Mutations in a minibinder designed against a DinB superfamily protein

The target is a DinB superfamily protein from Planctomycetota.

Target sequence: MAASAKRSLDFHTSDEVVAEIQRLRSGGYSRTKNWNLTQVCEHLTATMSGGMDGFGFRLPWILRATIIKWIFNRMLKTRKMSSGPTMDRLKPKSDGADDDDAIIDACIATIERAHAFQGPIEKYPFLNELKVEDWQQFMWMHAGHHLGFLIPKEANVESV

Starting binder sequence: MSEEERELEMVAELLEYIVRLLKSIRDDVEEELAELERAYEEAKEEGFVDYEKKKREYLEDKAELEGAIELAKRFYRYYRRRLEEFRRENR

Backbone model:
């Protein structure tokens, strides 16, 4: 039996992402997967910061121009992310026992920075050309994917 | 660790992720196609709008994904080999 199923969250704005983080933090939640809210926030921060500040490497040109462009265009069209593995360097470092408000606050600040970010994203390792607006949509979709594994207690109670 | 070794490691790790991501997308496309087939069968007497077009699109996506997975695997093996050679030569 699936105890709690992953939620399908489709965020189009940074405000929606922040609101959900705050909802989970203040109202409590259960997890359908290993990561707690703090660990999700660490991962989101690492991913957004990498995009804005640079990862320090790029994939070969041919992969960026063909396969990866196709993948990203499909994700924008479908608004779905597959449940793939996480790169080791982007995994959270905390042990997930307790939530850490400082880490959660830092993630919210990074989301606000990502919202205000004007580029360039030319250093992004996956694509030859990436509009900032498309990158932002990828970040909000990515946040929805990971936050969807956390089920707010308010939603469980209100389903009565 | 030298900057060249670090870059090789990062690209190889990213390629491994890309292969896994492509496989996950393939699984999603296969499930969507299965859902299309079930919906088509359930529609029976009433027909199904654009079934053949949608089916063809999913099959084309699958074929492209299979090719993309193989290409990404070849790049992954190349960068893994380069990393191993670099480490051996710089011991």
């Amino acid at each position: 039996m699936a105890a709690s199923a992953k939620r399908s969250l489709d965020f189009h704005t940074s405000d929606e992402v922040v609101a959900e983080i705050q909802r989970l933090r203040s109202g409590g939640y259960s997890r359908t997967k290993n990561w707690n809210l703090t660990q999700v926030c660490e991962h989101l921060t690492a991913t957004m910061s990498g995009g804005m500040d640079g990862f320090g490497f790029r994939l070969p040109w041919i992969l960026r121009a063909t396969i990866i462009k196709w993948i990203f265009n499909r994700m924008l069209k479908t608004r779905k992310m597959s449940s793939g593995p996480t790169m080791d360097r982007l995994k959270p470092k905390s042990d997930g026992a307790d939530d850490d408000d400082a880490i959660i606050d830092a993630c919210i600040a990074t989301i606000e920075r990502a919202h205000a970010f004007q580029g360039p994203i030319e250093k992004y390792p996956f694509l030859n050309e990436l509009k900032v607006e498309d990158w932002q949509q990828f970040m909000w979709m990515h946040a929805g994917h990971h936050l969807g594994f956390l089920i707010p207690k308010e939603a469980n109670v209100e389903s009565v | 660790m030298s900057e060249e070794e670090r870059e090789l490691e990062m690209v190889a790790e990213l390629l491994e992720y890309i292969v896994r991501l492509l496989k996950s997308i393939r699984d999603d496309v296969e499930e969507e196609l299965a859902e299309l087939e079930r919906a088509y069968e359930e529609a029976k007497e009433e027909g199904f709008v654009d079934y053949e077009k949608k089916k063809r699109e999913y099959l084309e996506d699958k074929a492209e994904l299979e090719g993309a997975i193989e290409l990404a695997k070849r790049f992954y093996r190349y960068y893994r080999r380069r990393l191993e050679e670099f480490r051996r030569e710089n011991r």

All structures here are computed, and each reported change in binding is a prediction from the modelled interface, not a measurement.

Round 1 mutates Glu45 to Gly in a loop of the binder, and the prediction is essentially unchanged. The model cannot place the binder confidently on the target with either residue, so there are no contacts to compare. The starting sequence remains the working design.

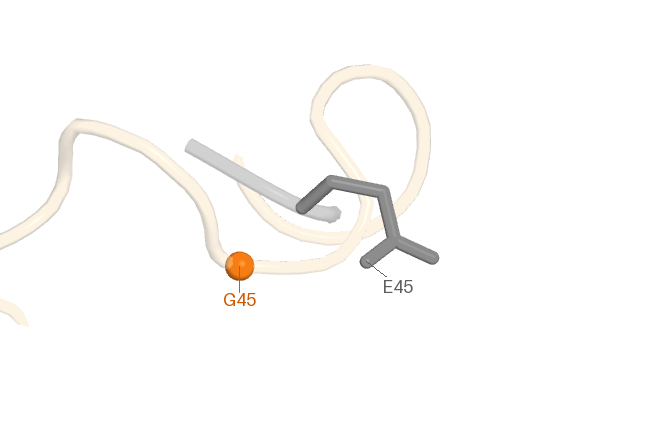
Glu45 to Gly, with the old binder laid onto the new pose and no target residue near enough to draw; close-ups show the old side chain in gray, the new in orange and target residues in blue. Here and below, any dashes link polar atoms that lie close in one sampled model; the description keeps to bonds found in a majority of the models.

Round 2 changes Ile25 to Met in the binder's first helix, and the variant comes out ahead in the prediction. Where there was no reliable pose, Met25 now rests against target Met75 and makes a backbone hydrogen bond to target Ser82. Methionine is longer and more flexible than isoleucine, which may help it reach the target surface. The mutation enters the working design.

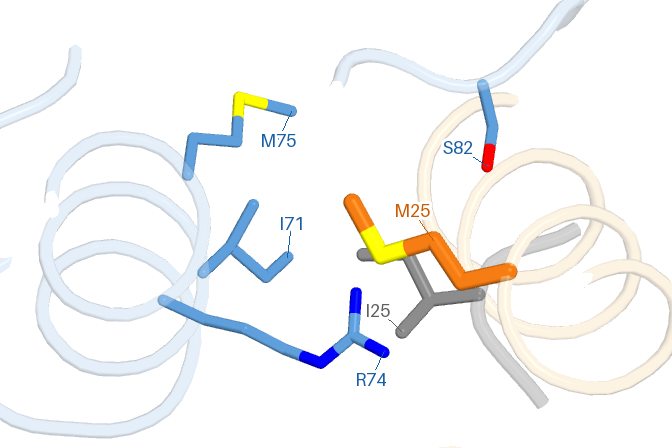
Ile25 to Met, with target Ile71, Arg74, Met75 and Ser82.

In round 3, Tyr79 to Trp in the second helix is predicted to bind more tightly. Both aromatic residues lie against target Pro60. Proline rings pack well on aromatic faces, and the broader indole probably covers this one more fully. Trp79 is carried forward.

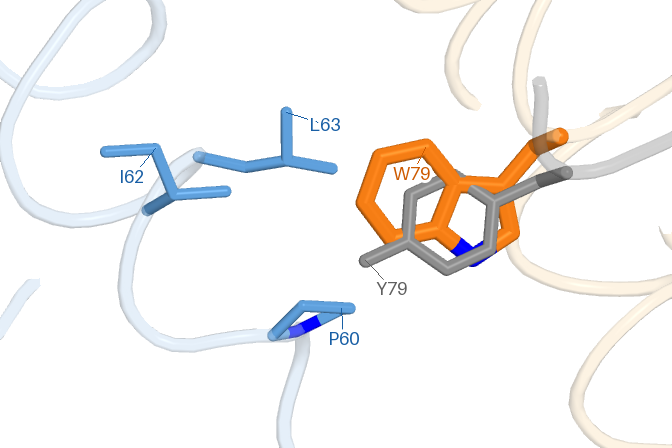
Tyr79 to Trp, with target Pro60, Ile62 and Leu63.

Round 4 takes Leu15 to Tyr in the first helix and falls far behind in the prediction. Leu15 sits against target Leu63, whereas with tyrosine the model no longer settles on a pose. This spot seems suited to a moderately sized aliphatic side chain, and a rigid ring with a hydroxyl may not fit. Leu15 stays.

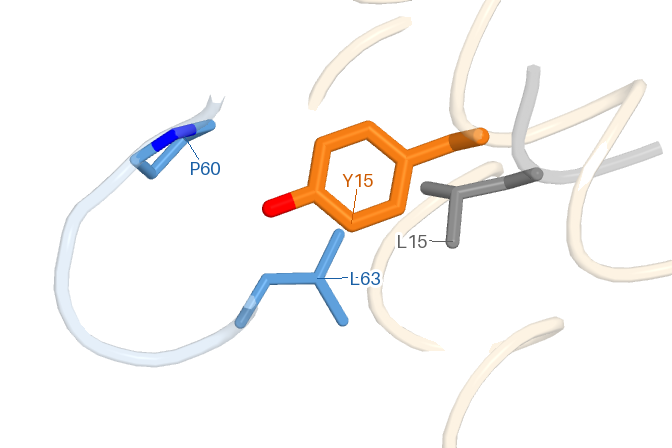
Leu15 to Tyr, with target Pro60 and Leu63.

Round 5 replaces Glu64 with Ile in the second helix, and predicted binding is weaker. Glutamate only grazes target Trp70, while isoleucine packs against it. Binder Glu13 also gains contacts with target Met87 and Arg89, including a salt bridge to the latter. However, binder Val11, Leu15 and Leu22 lose their contacts with target Pro60, Leu63 and Trp70, respectively, which suggests a shifted pose. The mutation is dropped.

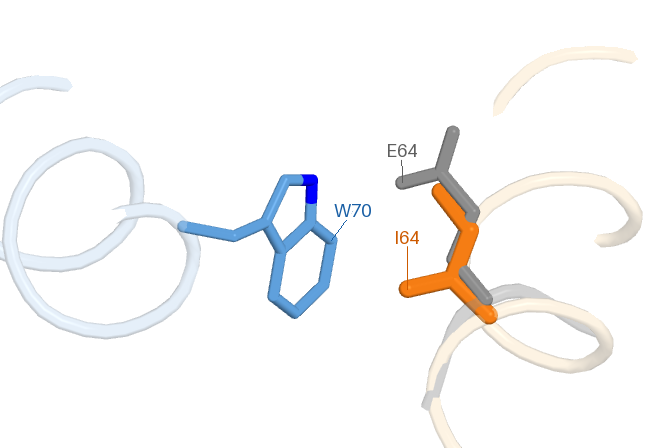
Ile in place of Glu64, beside target Trp70, with the old binder laid onto the new pose.

Round 6 mutates Glu64 to Tyr, leaving the prediction about level. Tyrosine lies on target Trp70 and hydrogen bonds to the backbone of target Thr66. Binder Glu13 meets target Met87 and the backbone of target Asp88, though near that residue's like charge. Val11, Leu15 and Leu22 lose the same contacts as in round 5, so those losses alone cannot explain the isoleucine result; tyrosine's hydrogen bond may compensate for them. Glu64 is retained.

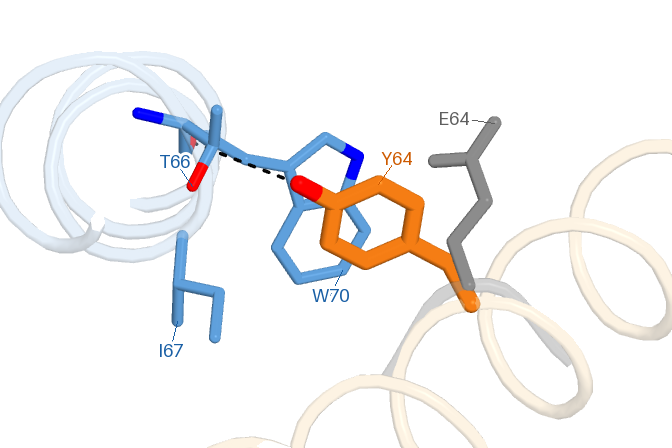
Glu64 to Tyr, with target Thr66, Ile67 and Trp70 and the old binder laid onto the new pose.

Round 7 combines Leu14 to Val in the first helix with Leu65 to Ile in the second, and the pair comes out ahead in the prediction. Val14 keeps leucine's contacts with target Leu59 and Met87. Ile65 stays on target Trp70 but no longer touches target Arg74. The contacts do not explain the gain, and neither mutation can be credited separately. Both join the working design.

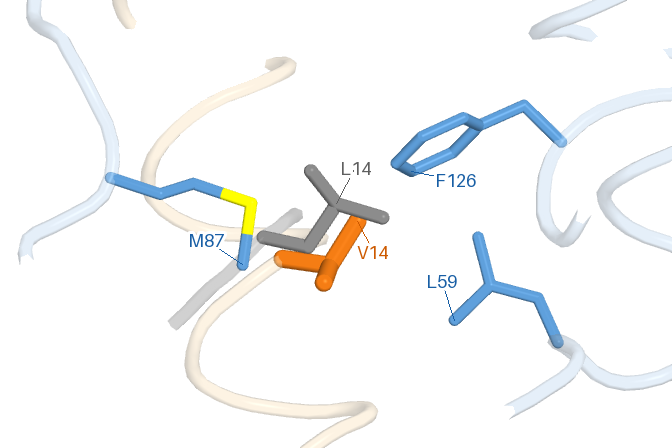
Leu14 to Val, with target Leu59, Met87 and Phe126.

In round 8, Arg20 to Asn in the first helix makes no appreciable difference to predicted binding. Either side chain touches target Pro85, so arginine's length and charge appear dispensable there. Elsewhere, binder Phe75 loses contact with target Ile67. The working design keeps Arg20.

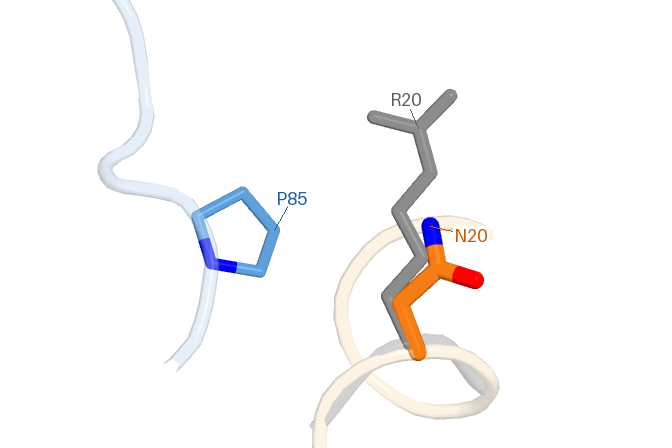
Arg20 to Asn, with target Pro85.

Round 9 changes Glu7 to Tyr early in the first helix, and the variant roughly ties with the working design in the prediction. Glutamate has no lasting contact with the target, while tyrosine lies against target Arg58 and Pro60 and hydrogen bonds to the Arg58 backbone. Binder Met10 also picks up target Leu59, and binder Met25 meets target Ile71. These additions bring no evident benefit, and Tyr7 is not adopted.

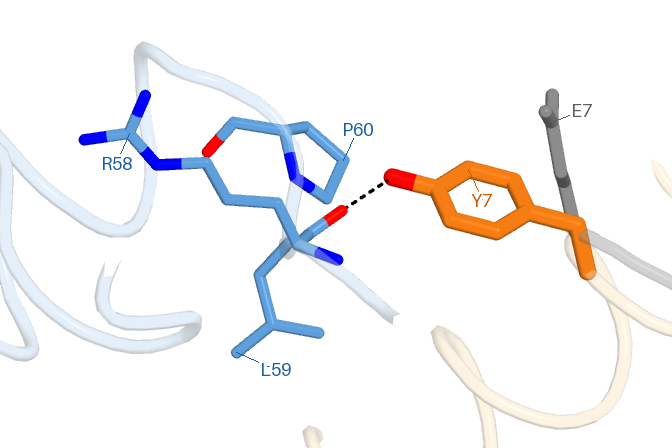
Glu7 to Tyr, with target Arg58, Leu59 and Pro60.

Round 10 shortens Glu64 to Asp, with predicted binding about the same. Both acids merely brush target Trp70, so losing one methylene probably removes little from the interface. Glu64 remains.

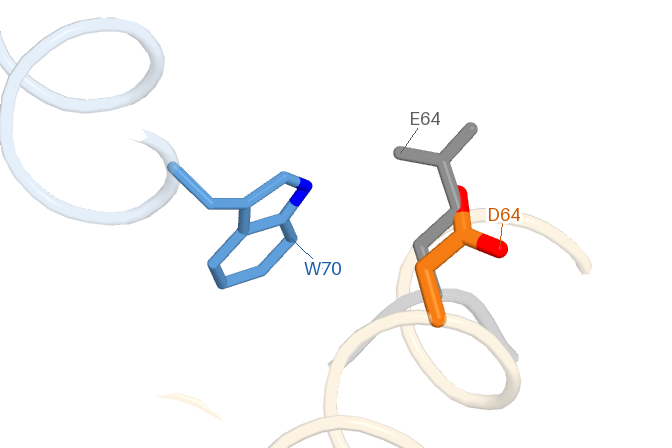
Glu64 to Asp, with target Trp70.

Round 11 pairs Leu71 to Phe with Ala72 to Ile in the second helix, and the variant is predicted to bind far more weakly. Phe71 keeps leucine's contact with target Ile67 and adds target Leu63. Ile72 presses on target Ile67, which alanine hardly reaches. Binder Val14, Met25 and Ala68 gain contacts, but Val11, Leu15 and Leu22 come away from target Pro60, Leu63 and Trp70. The combined bulk plausibly pries part of the first helix off the target. Neither mutation is kept.

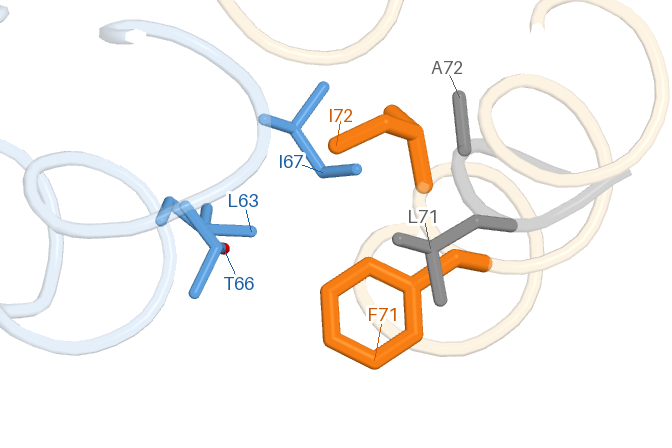
Leu71 to Phe and Ala72 to Ile, with target Leu63, Thr66 and Ile67.

Round 12 makes two mutations in the first helix, Leu15 to Glu and Glu32 to Lys, and comes out behind in the prediction. Glu15 still touches target Leu63, as binder Ile18 now does too, but it puts a charge against a nonpolar side chain. Lys32 gives up glutamate's salt bridge to target Lys80 and finds no stable partner. Either change could account for the decline, and both are discarded.

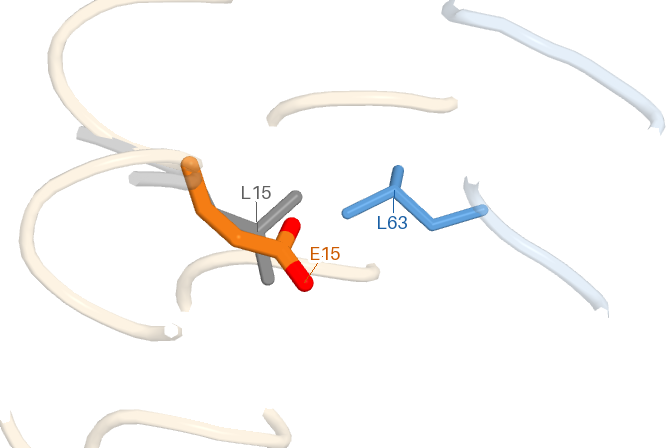
Leu15 to Glu, with target Leu63.

Round 13 trims Trp79 to Ala, which weakens predicted binding. Tryptophan covers target Pro60, whereas alanine makes no consistent contact with the target. Together with round 3, this suggests that a broad ring over the proline contributes to the interface. Trp79 stays.

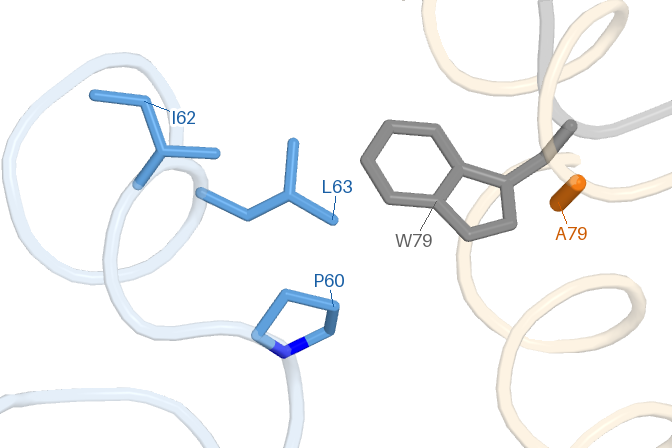
Trp79 to Ala, with target Pro60, Ile62 and Leu63.

In round 14, Asp61 to Glu and Leu71 to Phe, both in the second helix, leave the variant behind in the prediction. Glu61 preserves aspartate's salt bridge to target Arg74 and also packs against that residue. Phe71 adds target Thr66 to the existing contact with Ile67, and binder Ser24 gains a hydrogen bond to target Ser82. These contacts offer no clear reason for the decline. The working design is unchanged.

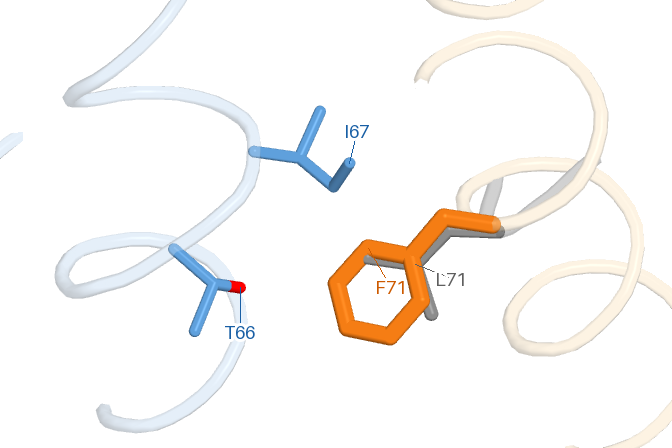
Leu71 to Phe, with target Thr66 and Ile67.

Round 15 joins Ala68 to Leu with Leu71 to Phe, and the result is predicted to bind more weakly. The two positions keep their target partners, Trp70 and Ile67 respectively. Binder Val14 and Met25 gain packing and binder Glu64 hydrogen bonds to target Trp70, but binder Leu22 loses that tryptophan and binder Phe75 loses target Ile67. Crowding is a plausible cause. Phe71 is common to this round and rounds 11 and 14, though its effect is not isolated in any of them. Both mutations are dropped.

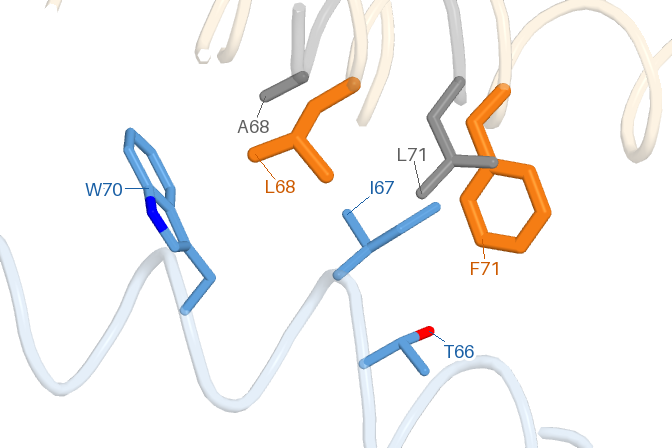
Ala68 to Leu and Leu71 to Phe, with target Thr66, Ile67 and Trp70.

Round 16 mutates Tyr17 to Ile in the first helix, and the variant comes out far ahead in the prediction. Isoleucine contacts the same target loop residues as tyrosine, Pro85 and Met87. Along the helix, binder Met10 now reaches target Met87, Ile18 meets target Ile67, and Leu21 meets target Ser82. The smaller, wholly nonpolar side chain may let the helix settle closer to the target. Ile17 becomes part of the working design.

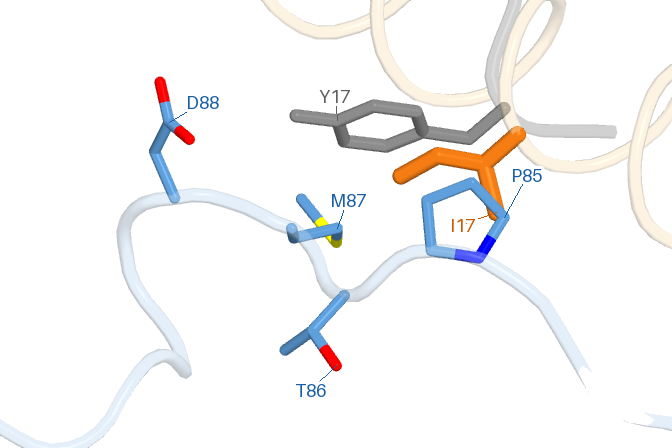
Tyr17 to Ile, with target Pro85, Thr86, Met87 and Asp88.

Round 17 changes Val11 to Thr in the first helix, and the prediction hardly moves. Threonine has nearly the shape of valine and keeps its contact with target Pro60, so a hydroxyl seems tolerable here. Val11 is retained.

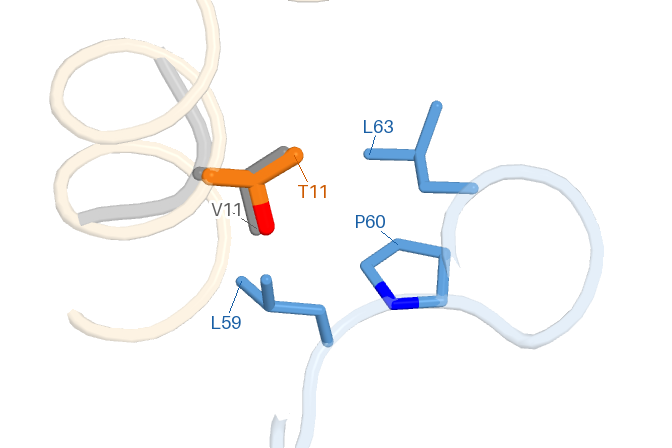
Val11 to Thr, with target Leu59, Pro60 and Leu63.

Round 18 replaces Met10 with Ile in the first helix, with no real change in predicted binding. Methionine spans target Phe57, Leu59 and Met87, while the shorter isoleucine reaches only Phe57. Binder Val14 gains target Phe126, and binder Ile18 loses target Ile67. The position appears able to give up some packing at little net cost. Met10 stays.

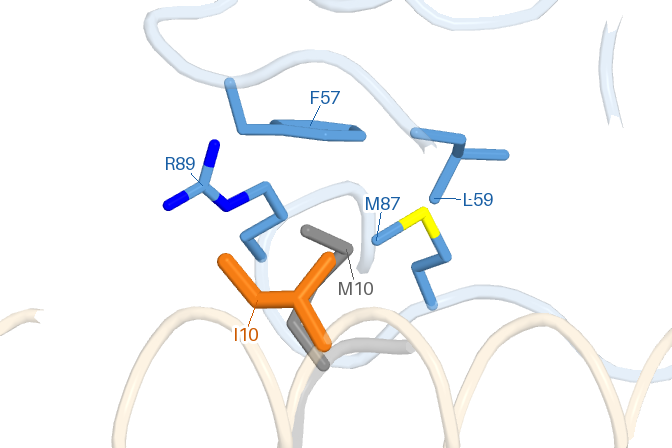
Met10 to Ile, with target Phe57, Leu59, Met87 and Arg89.

The best design overall is the working design from round 16, carrying Leu14 to Val, Tyr17 to Ile, Ile25 to Met, Leu65 to Ile and Tyr79 to Trp. It is predicted to bind far more tightly than the starting sequence, and its interface is modelled with confidence.

Final binder sequence: MSEEERELEMVAEVLEIIVRLLKSMRDDVEEELAELERAYEEAKEEGFVDYEKKKREYLEDKAEIEGAIELAKRFYRYWRRRLEEFRRENR

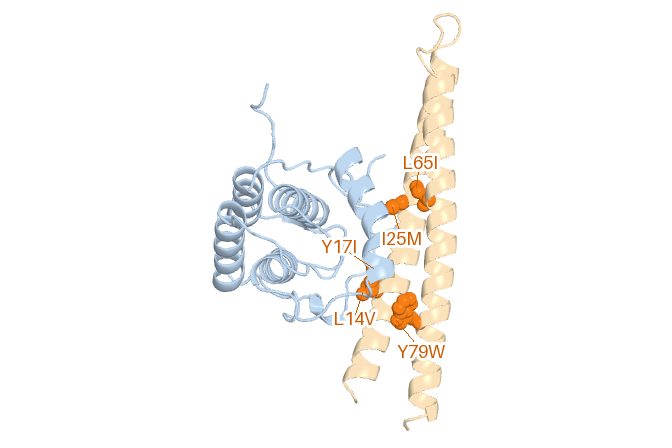
The whole final complex, with the target in pale blue, the binder in pale orange and side chains that differ from the start as orange spheres.

Against this target, the predictions favor a continuous nonpolar face on the binder's first helix, built from moderately sized side chains. Binder Met10, Val14 and Ile17 cover the target loop residues Phe57, Leu59, Pro85 and Met87, with isoleucine strongly preferred to tyrosine at position 17. Binder Leu15, Ile18, Leu21, Leu22 and Met25 continue this face over target Leu63, Ile67, Ile68, Trp70 and Ile71. Methionine is preferred to isoleucine at position 25, although its final partner is target Ile71 instead of Met75.

On the second helix, the predictions favor a large aromatic at position 79 over target Pro60, next to binder Phe75 on target Ile62 and Leu63, with Ile65 and the small Ala68 against target Trp70. The modelled polar contacts include salt bridges from binder Glu32 to target Lys80 and from binder Asp61 to target Arg74, and hydrogen bonds from binder Ser24 and Asp28 to target Ser83 and Ser82, though their individual worth is untested. Binder positions 7, 10, 11 and 20 tolerate the substitutions tried.

The predictions argue against tyrosine at binder position 15, isoleucine at 64 and alanine at 79. On the evidence of paired mutations only, they also discourage added bulk at 68, 71 and 72, and a charge at 15 combined with charge reversal at 32. Overall, they favor side chains that keep the first helix seated along the target over those that simply add local contacts.